Fitting an antibody to a helix-turn-helix protein from Lactococcus lactis

A protein surface that mixes charged side chains with aromatic and small residues poses a chemical problem: a binder must cover the nonpolar patches without stranding the charges that it takes away from water. The target here, a helix-turn-helix domain-containing protein from Lactococcus lactis, presents such a surface, largely on helices. All structures and outcomes below come from computer prediction, and none has been measured in the laboratory.

The target sequence is: MEYQPNDFLTTDEIAKYYGISKPTVYNRKNDMRLISRFQPAIKFGGRRIRFKELEEFFAYFGTPECRNELNRIKALNRSKK

The starting antibody Fv is: VH: QVQLQESGPGLVKPSETLSLTCTVSGFSVSSYTLSWIRQPPGKGLEWIGYIIHTGFTVFHSPLKSRVTISVDTSKNQFSLKLSSVTAADTAVYYCAKILRIKGHPGPFPVVFEYWGQGTLVTVSS VL: DIQMTQSPSSLSASVGDRVTITCRASENINNNLAWYQQKQGKAPKLLLYAADNLEDGVPSRFSGSGSGTDYTLTISSLQPEDFATYFCQHSFRVPPTFGQGTKLEIK

Backbone model:
Amino acid sequence: MEYQPNDFLTTDEIAKYYGISKPTVYNRKNDMRLISRFQPAIKFGGRRIRFKELEEFFAYFGTPECRNELNRIKALNRSKK
Amino acid sequence: QVQLQESGPGLVKPSETLSLTCTVSGFSVSSYTLSWIRQPPGKGLEWIGYIIHTGFTVFHSPLKSRVTISVDTSKNQFSLKLSSVTAADTAVYYCAKILRIKGHPGPFPVVFEYWGQGTLVTVSS
Amino acid sequence: DIQMTQSPSSLSASVGDRVTITCRASENINNNLAWYQQKQGKAPKLLLYAADNLEDGVPSRFSGSGSGTDYTLTISSLQPEDFATYFCQHSFRVPPTFGQGTKLEIK
Repeated sequence: MEYQPNDFLTTDEIAKYYGISKPTVYNRKNDMRLISRFQPAIKFGGRRIRFKELEEFFAYFGTPECRNELNRIKALNRSKK
Repeated sequence: QVQLQESGPGLVKPSETLSLTCTVSGFSVSSYTLSWIRQPPGKGLEWIGYIIHTGFTVFHSPLKSRVTISVDTSKNQFSLKLSSVTAADTAVYYCAKILRIKGHPGPFPVVFEYWGQGTLVTVSS
Repeated sequence: DIQMTQSPSSLSASVGDRVTITCRASENINNNLAWYQQKQGKAPKLLLYAADNLEDGVPSRFSGSGSGTDYTLTISSLQPEDFATYFCQHSFRVPPTFGQGTKLEIK
């Protein structure tokens, strides 16, 4: 199944398309929500994600920059408790 | 039949911009992740960066400030620009198509399935 | 960055020999390893991916094995056309990096 850049995918569709578990999709969605470039792609109360940014996020997720950015943000959020 | 072919000037002066084009046939540049790799004479291979079908780019960190990769879908081409070149940028430059594996997110695993023939770019005054 | 170390850096072998080239990653790459053959003056050609998956059109005398950090390319019966340099490459994350190569000389 081919998706177009402006398609919005559900958790089930993402899991099926990439061959990953629903918990993994949830974790990736939470990570996307923390990054300003990707947060706007999450719509409809978090139920759908735009395919273009989903593909870009997976390309970014494999980088050390993404890992460092997420670690920094998550550490900062924990210290604010 | 899948083919990739690099083109551009073979000689570039120091401090100028290296500019290469990869012309693709047998698939659409808008359907795959495409990459540039280089090989200095007599040395190993160095990944430069890739561009995914949306135009999103990822670069090797030491090169990031000097590298642009872009796509021209109307010509079925993608390009490399490397600014402020020095003799260290002398290499054979390859364009490549990344292998698409069903059920794997993004361009991973990053495997270079098809390569162009390569073009030597020499940086010299 | 993940560093890829190949050994040997060069070797000589006769037609018909069994040849083994090893590749070590500086950390676990989870079988995300590719092997390339590069003949002099030519582009690299993909031989194997995911450690042991043979690319279409590659002769069955080429095989791969290994896990974790240690991987092996084997040529079961060396042919004259196998004279080349061989590179391993991890495909696990950015940046993908290559080994320095193993030059195989036939004689």

Numbering runs sequentially along each chain rather than by an antibody scheme. Binder residues are marked VH or VL, and all others belong to the target. Initially, VH CDR-H2 lies against target Glu55, Glu56 and Ala59, CDR-H3 reaches Tyr18 and Phe58, and VL CDR-L3 meets the stretch from Gly62 to Pro64. Each design is made from the best design so far and compared with it.

The first design carries VH p.His53Lys, at a histidine that rests against target Glu55 and hydrogen-bonds to it. Computed binding is essentially unchanged, and the histidine stays. The lysine forms a salt bridge with Glu55 and a hydrogen bond to Tyr17, apparently trading one adequate polar arrangement for another.

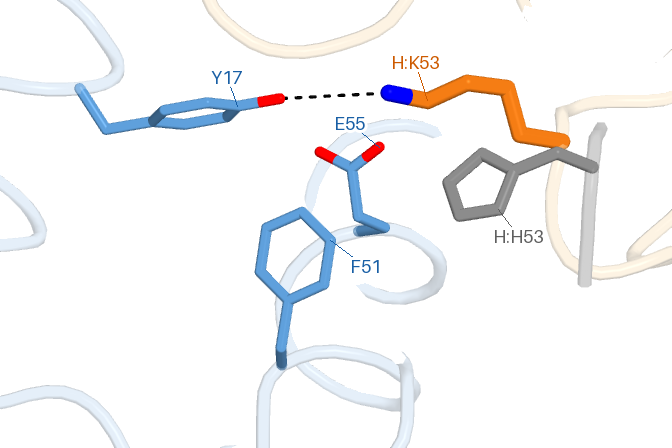
VH p.His53Lys near target Tyr17, Phe51 and Glu55, with the old side chain gray, the new one orange and target residues blue. The close-ups each come from a single predicted structure, whose polar contacts are dashed; the text follows the consensus of the predictions, so the two can differ.

VL p.Arg93Leu replaces an arginine that lies close to another positive charge, target Arg67. Computed binding goes up sharply, and this becomes the best design so far. The leucine settles against Gly62, while VH Arg100 gains a salt bridge with target Glu55. Relief of charge repulsion is the likely cause, perhaps helped by the new nonpolar contact.

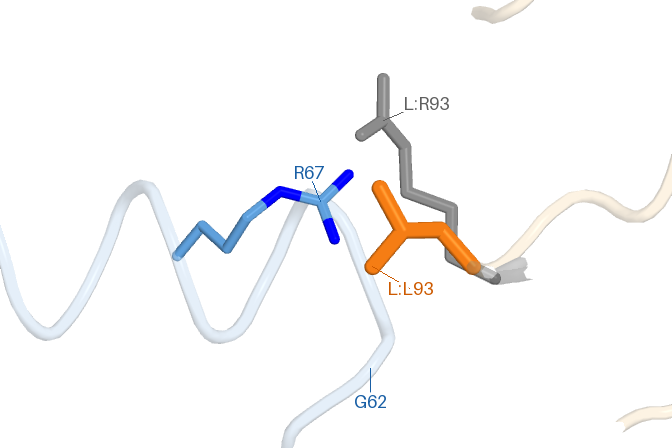
VL p.Arg93Leu with target Gly62 and Arg67.

Next, VH p.Gly106Asn alters a CDR-H3 glycine that only grazes target Tyr18, Glu55 and Phe58. The mutation is predicted to strengthen binding and is carried forward. The asparagine makes no lasting contact, but neighboring VH Pro107 now lies against Tyr18 and Phe58. Replacing a flexible glycine may favor a loop shape that presents the proline to these rings.

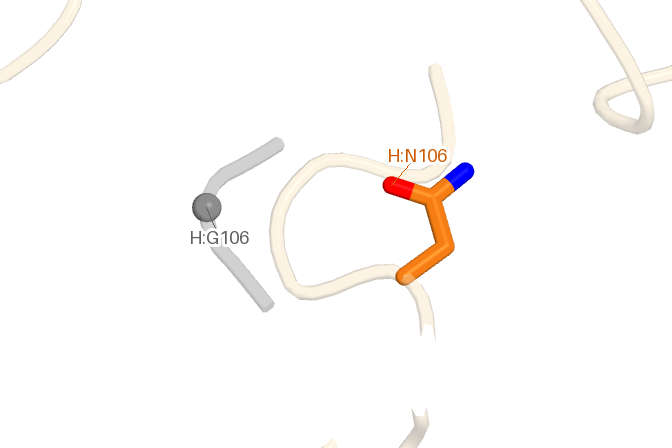
VH p.Gly106Asn, with the old binder overlaid on the new pose and no target residue near enough to draw.

VH p.Thr54Lys and VH p.Phe56Tyr are then made together. The threonine touches target Lys52 and Glu56 and hydrogen-bonds to the latter, while the phenylalanine lies against Arg37, Glu56, Ala59 and Tyr60. The design scores far below the best so far. The lysine finds no stable partner, and the tyrosine retains only Glu56 and Ala59. The salt bridge from VH Arg100 to Glu55 also disappears, as does the packing of VL Val94 on Gly62. Losing the threonine's hydrogen bond may matter, but the two mutations cannot be separated here.

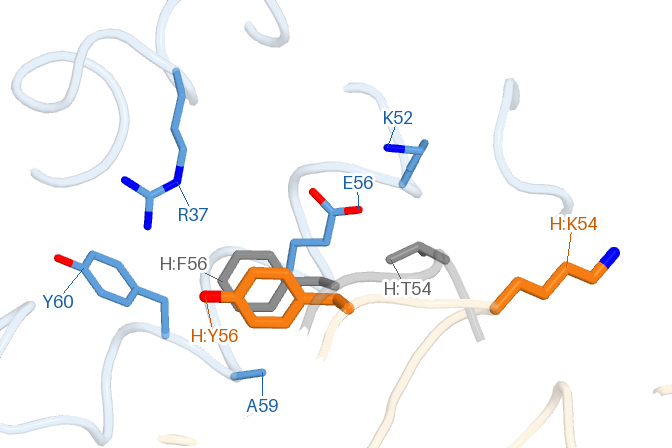
VH p.Thr54Lys and p.Phe56Tyr with target Arg37, Lys52, Glu56, Ala59 and Tyr60.

VH p.Ile52Thr puts a smaller, polar residue in place of an isoleucine that sits against target Glu55, Glu56 and Ala59. The result is a large predicted loss. The complex cannot be modelled with confidence, so no new contacts can be described. Plausibly, the isoleucine supplies a close nonpolar fit that threonine cannot reproduce.

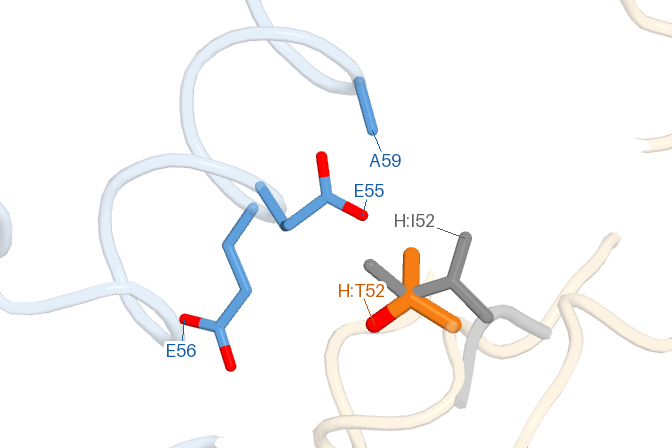
VH p.Ile52Thr with target Glu55, Glu56 and Ala59.

Another design combines VH p.Thr54Val with VH p.Phe56Trp, again changing the threonine bonded to target Glu56 and the ring beside Arg37, Ala59 and Tyr60. It ranks much worse. Valine, similar in shape to threonine but lacking its hydroxyl, touches only Lys52. Tryptophan reaches Phe38 and keeps Arg37, Glu56 and Tyr60, but leaves Ala59. Either the missing hydrogen bond or the bulkier ring could be responsible.

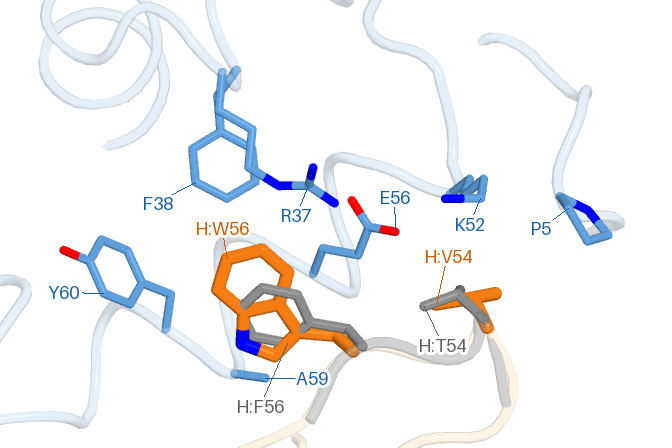
VH p.Thr54Val and p.Phe56Trp among target residues including Arg37, Phe38, Lys52, Glu56, Ala59 and Tyr60.

VH p.Phe56Tyr is also paired with VH p.Arg100Asn. Here the old ring contacts target Arg37, Glu56, Ala59 and Tyr60, and the arginine forms a hydrogen bond to Tyr17 and a salt bridge with Glu55. Computed binding goes down steeply. The tyrosine keeps most of the ring's contacts and hydrogen-bonds to Arg37, whereas the short, neutral asparagine holds on to nothing. The lost salt bridge is a reasonable suspect, although the tyrosine may share the cost.

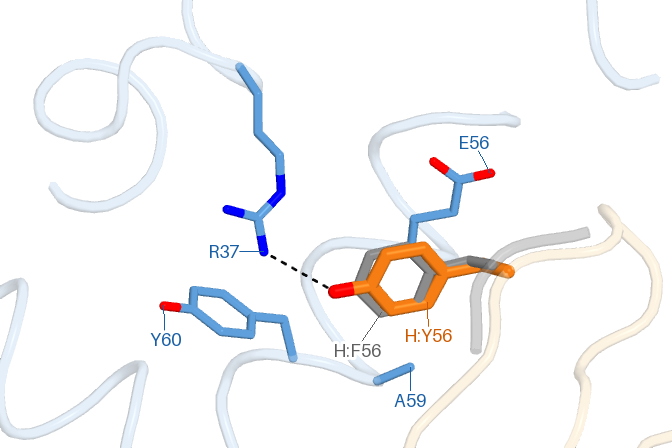
VH p.Phe56Tyr with target Arg37, Glu56, Ala59 and Tyr60.

VH p.Phe108Arg introduces a charge where an aromatic ring covers target Glu55, Phe58 and Ala59. This is predicted to weaken binding. The new arginine pairs with Glu55, but VH Arg100 switches from that glutamate to Glu2. VH His53 no longer packs against Glu55, nor VH Pro107 against Tyr18, though VH Val58 gains contact with Ala59. The new salt bridge seems merely to displace an existing one, at the expense of the ring's packing.

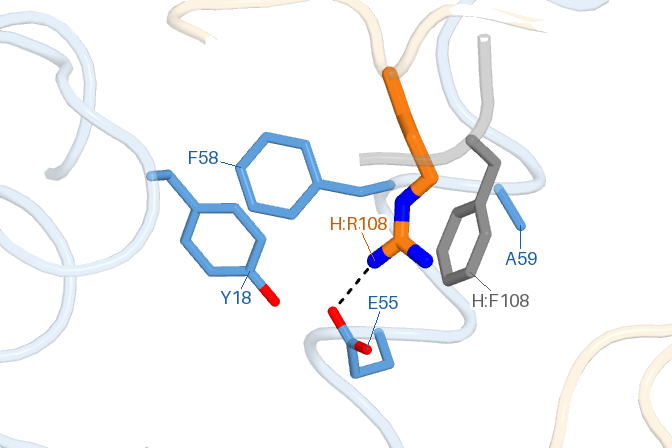
VH p.Phe108Arg with target Tyr18, Glu55, Phe58 and Ala59.

VH p.Thr54Ile changes only the threonine that touches target Lys52 and hydrogen-bonds to Glu56. The design scores well below the best so far, a large drop. Isoleucine contacts Lys52 and Glu55 but cannot form the hydrogen bond, and nearby contacts shift, with some gained and others lost. Lysine, valine and isoleucine all give up the bond to Glu56, which suggests that a short side chain bearing a hydroxyl suits this position.

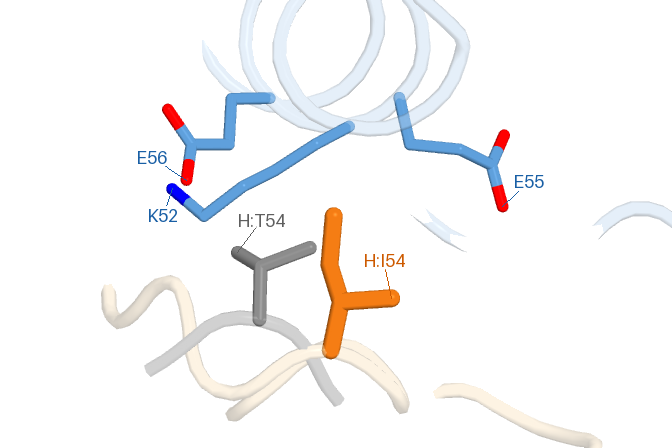
VH p.Thr54Ile with target Lys52, Glu55 and Glu56.

With VH p.Pro105Trp, a large aromatic residue replaces a proline that rests on target Ile20. The design ranks about level, and the proline is retained. Tryptophan makes no persistent contact, but VH Gly103 gains a backbone hydrogen bond with Tyr18 and VH Val58 touches Ala59. These adjustments may offset a contact that contributes little.

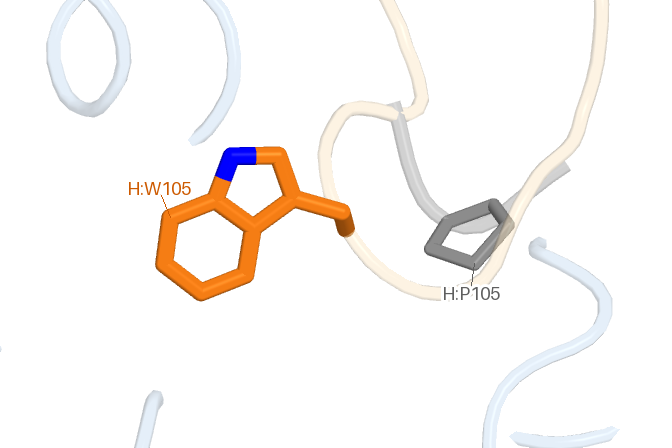
VH p.Pro105Trp, with the old binder overlaid on the new pose and no target residue within drawing range.

VH p.His53Tyr is next combined with VL p.Leu93Arg. The histidine touches target Met1 and Glu55, hydrogen-bonding to the glutamate, and the leucine lightly brushes Gly62 in this model. A large predicted loss follows. Tyrosine preserves the bond to Glu55, but the restored arginine again lies near Arg67. Among other shifts, VH Arg100 loses its salt bridge and VH Pro107 leaves Tyr18 and Phe58. Given the earlier single mutation at VL position 93, renewed repulsion is the likelier explanation, though the tyrosine is not tested alone.

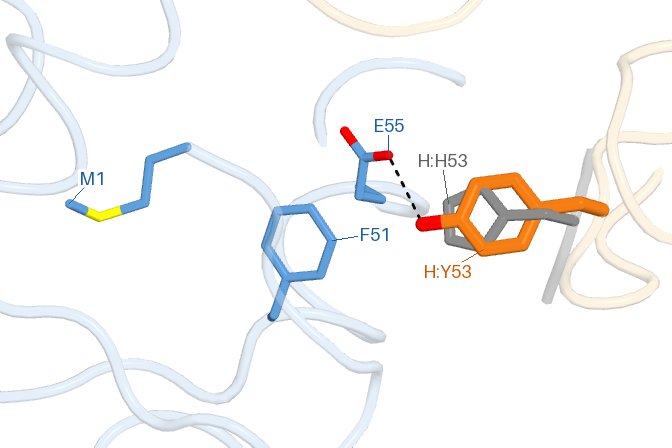
VH p.His53Tyr with target Met1, Phe51 and Glu55.

VH p.Pro109Ala and VH p.Phe112Asn alter two CDR-H3 residues that have no sustained contact with the target. Computed binding goes up, and both mutations enter the best design so far. Neither new residue engages the target, so contacts do not explain the gain. An effect on loop shape is possible, but it cannot be assigned to either mutation.

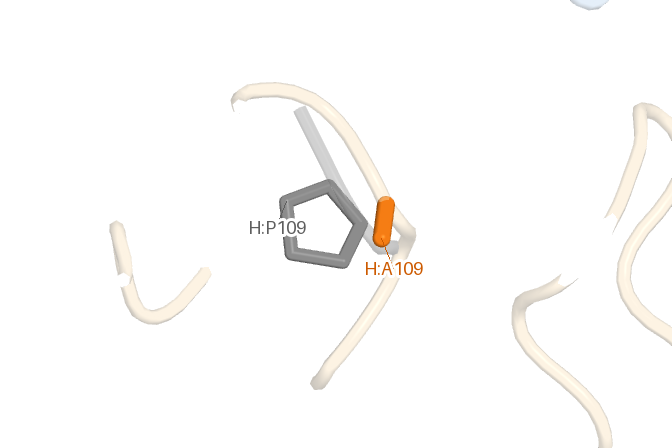
VH p.Pro109Ala, with no target residue close enough to show.

VH p.Arg100Lys and VL p.Leu93Val are both conservative mutations. The arginine lies against target Tyr17 and pairs with Glu55, and the leucine rests on Gly62. The pair ranks worse. Lysine keeps the charge but makes no stable contact, valine scarcely reaches Gly62, and VH Pro105 leaves Ile20. Both replacements are shorter, so inadequate reach at either position may account for the loss.

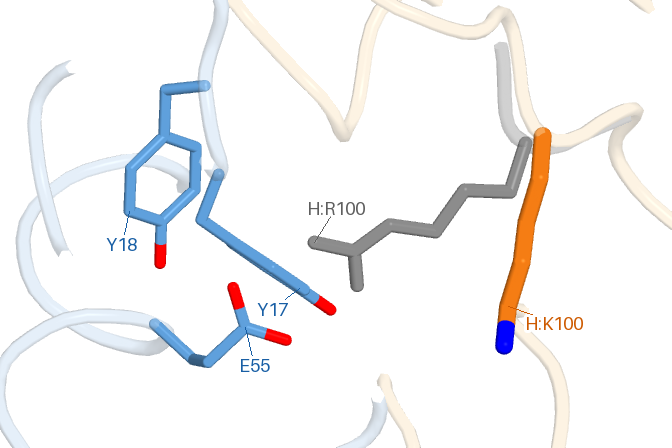
VH p.Arg100Lys with target Tyr17, Tyr18 and Glu55.

VH p.Tyr50Lys accompanies VL p.Val94Ala in a further design. The tyrosine lies against target Ala59, while the valine contacts Gly62, Thr63 and Pro64 and forms a backbone hydrogen bond with Gly62. Together they are predicted to weaken binding greatly. Lysine hardly meets Ala59, and alanine keeps the backbone bond but packs only against Thr63. VH Pro105 also leaves Ile20, while VH Ile52 gains contact with Glu55. Reduced nonpolar packing at either mutated site could explain the result.

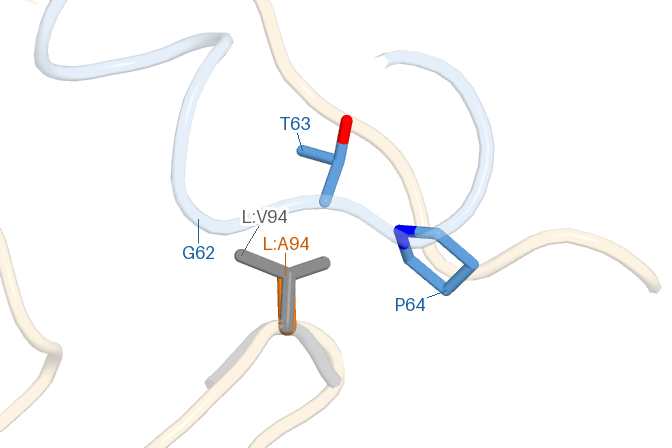
VL p.Val94Ala with target Gly62, Thr63 and Pro64.

VH p.Ile52Phe enlarges the residue that now sits against target Glu56 and Ala59. The design scores far below the best so far, and again no reliable model of the complex emerges. Since both a smaller polar residue and a larger aromatic one fare poorly, this position probably depends on shape as well as hydrophobicity.

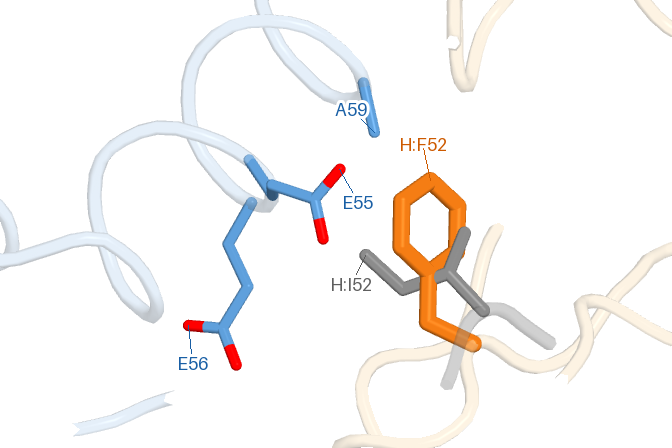
VH p.Ile52Phe with target Glu55, Glu56 and Ala59.

The best design overall carries VL p.Arg93Leu with VH p.Gly106Asn, p.Pro109Ala and p.Phe112Asn. It ranks far better than the starting antibody, and its interface is predicted with confidence.

Its sequence is: VH: QVQLQESGPGLVKPSETLSLTCTVSGFSVSSYTLSWIRQPPGKGLEWIGYIIHTGFTVFHSPLKSRVTISVDTSKNQFSLKLSSVTAADTAVYYCAKILRIKGHPNPFAVVNEYWGQGTLVTVSS VL: DIQMTQSPSSLSASVGDRVTITCRASENINNNLAWYQQKQGKAPKLLLYAADNLEDGVPSRFSGSGSGTDYTLTISSLQPEDFATYFCQHSFLVPPTFGQGTKLEIK

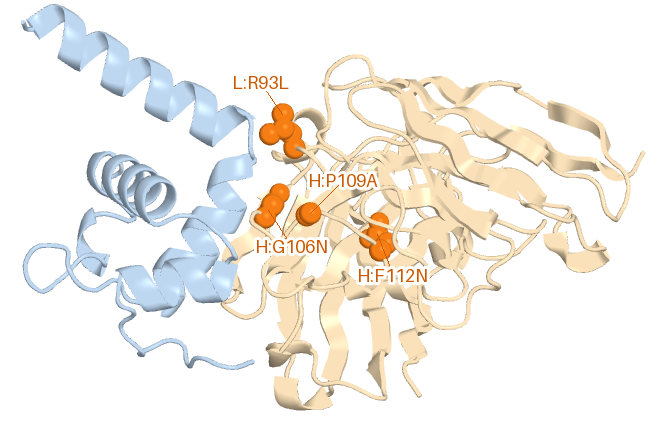
The final complex, with the target pale blue, the binder pale orange and side chains that differ from the start as orange spheres.

For this target, the predictions favor a close nonpolar fit around Ala59 and Phe58, with polar partners for the adjacent glutamates. Single mutations support a medium-sized aliphatic side chain at VH position 52, a small hydroxyl-bearing one at VH 54 for target Glu56, an aromatic ring at VH 108, and an uncharged residue such as leucine at VL 93. VH Tyr50, Phe56 and Arg100 and VL Val94 also appear worth keeping, although they are changed only in pairs. VH 53 accepts histidine or lysine beside Glu55, VH 105 tolerates tryptophan, and CDR-H3 positions that do not touch the target can still offer predicted gains. The changes to avoid are a positive charge near target Arg67, loss of the hydrogen bond to Glu56, a smaller polar or bulkier residue at VH 52, and the sacrifice of aromatic packing for a salt bridge to a glutamate that already has a partner.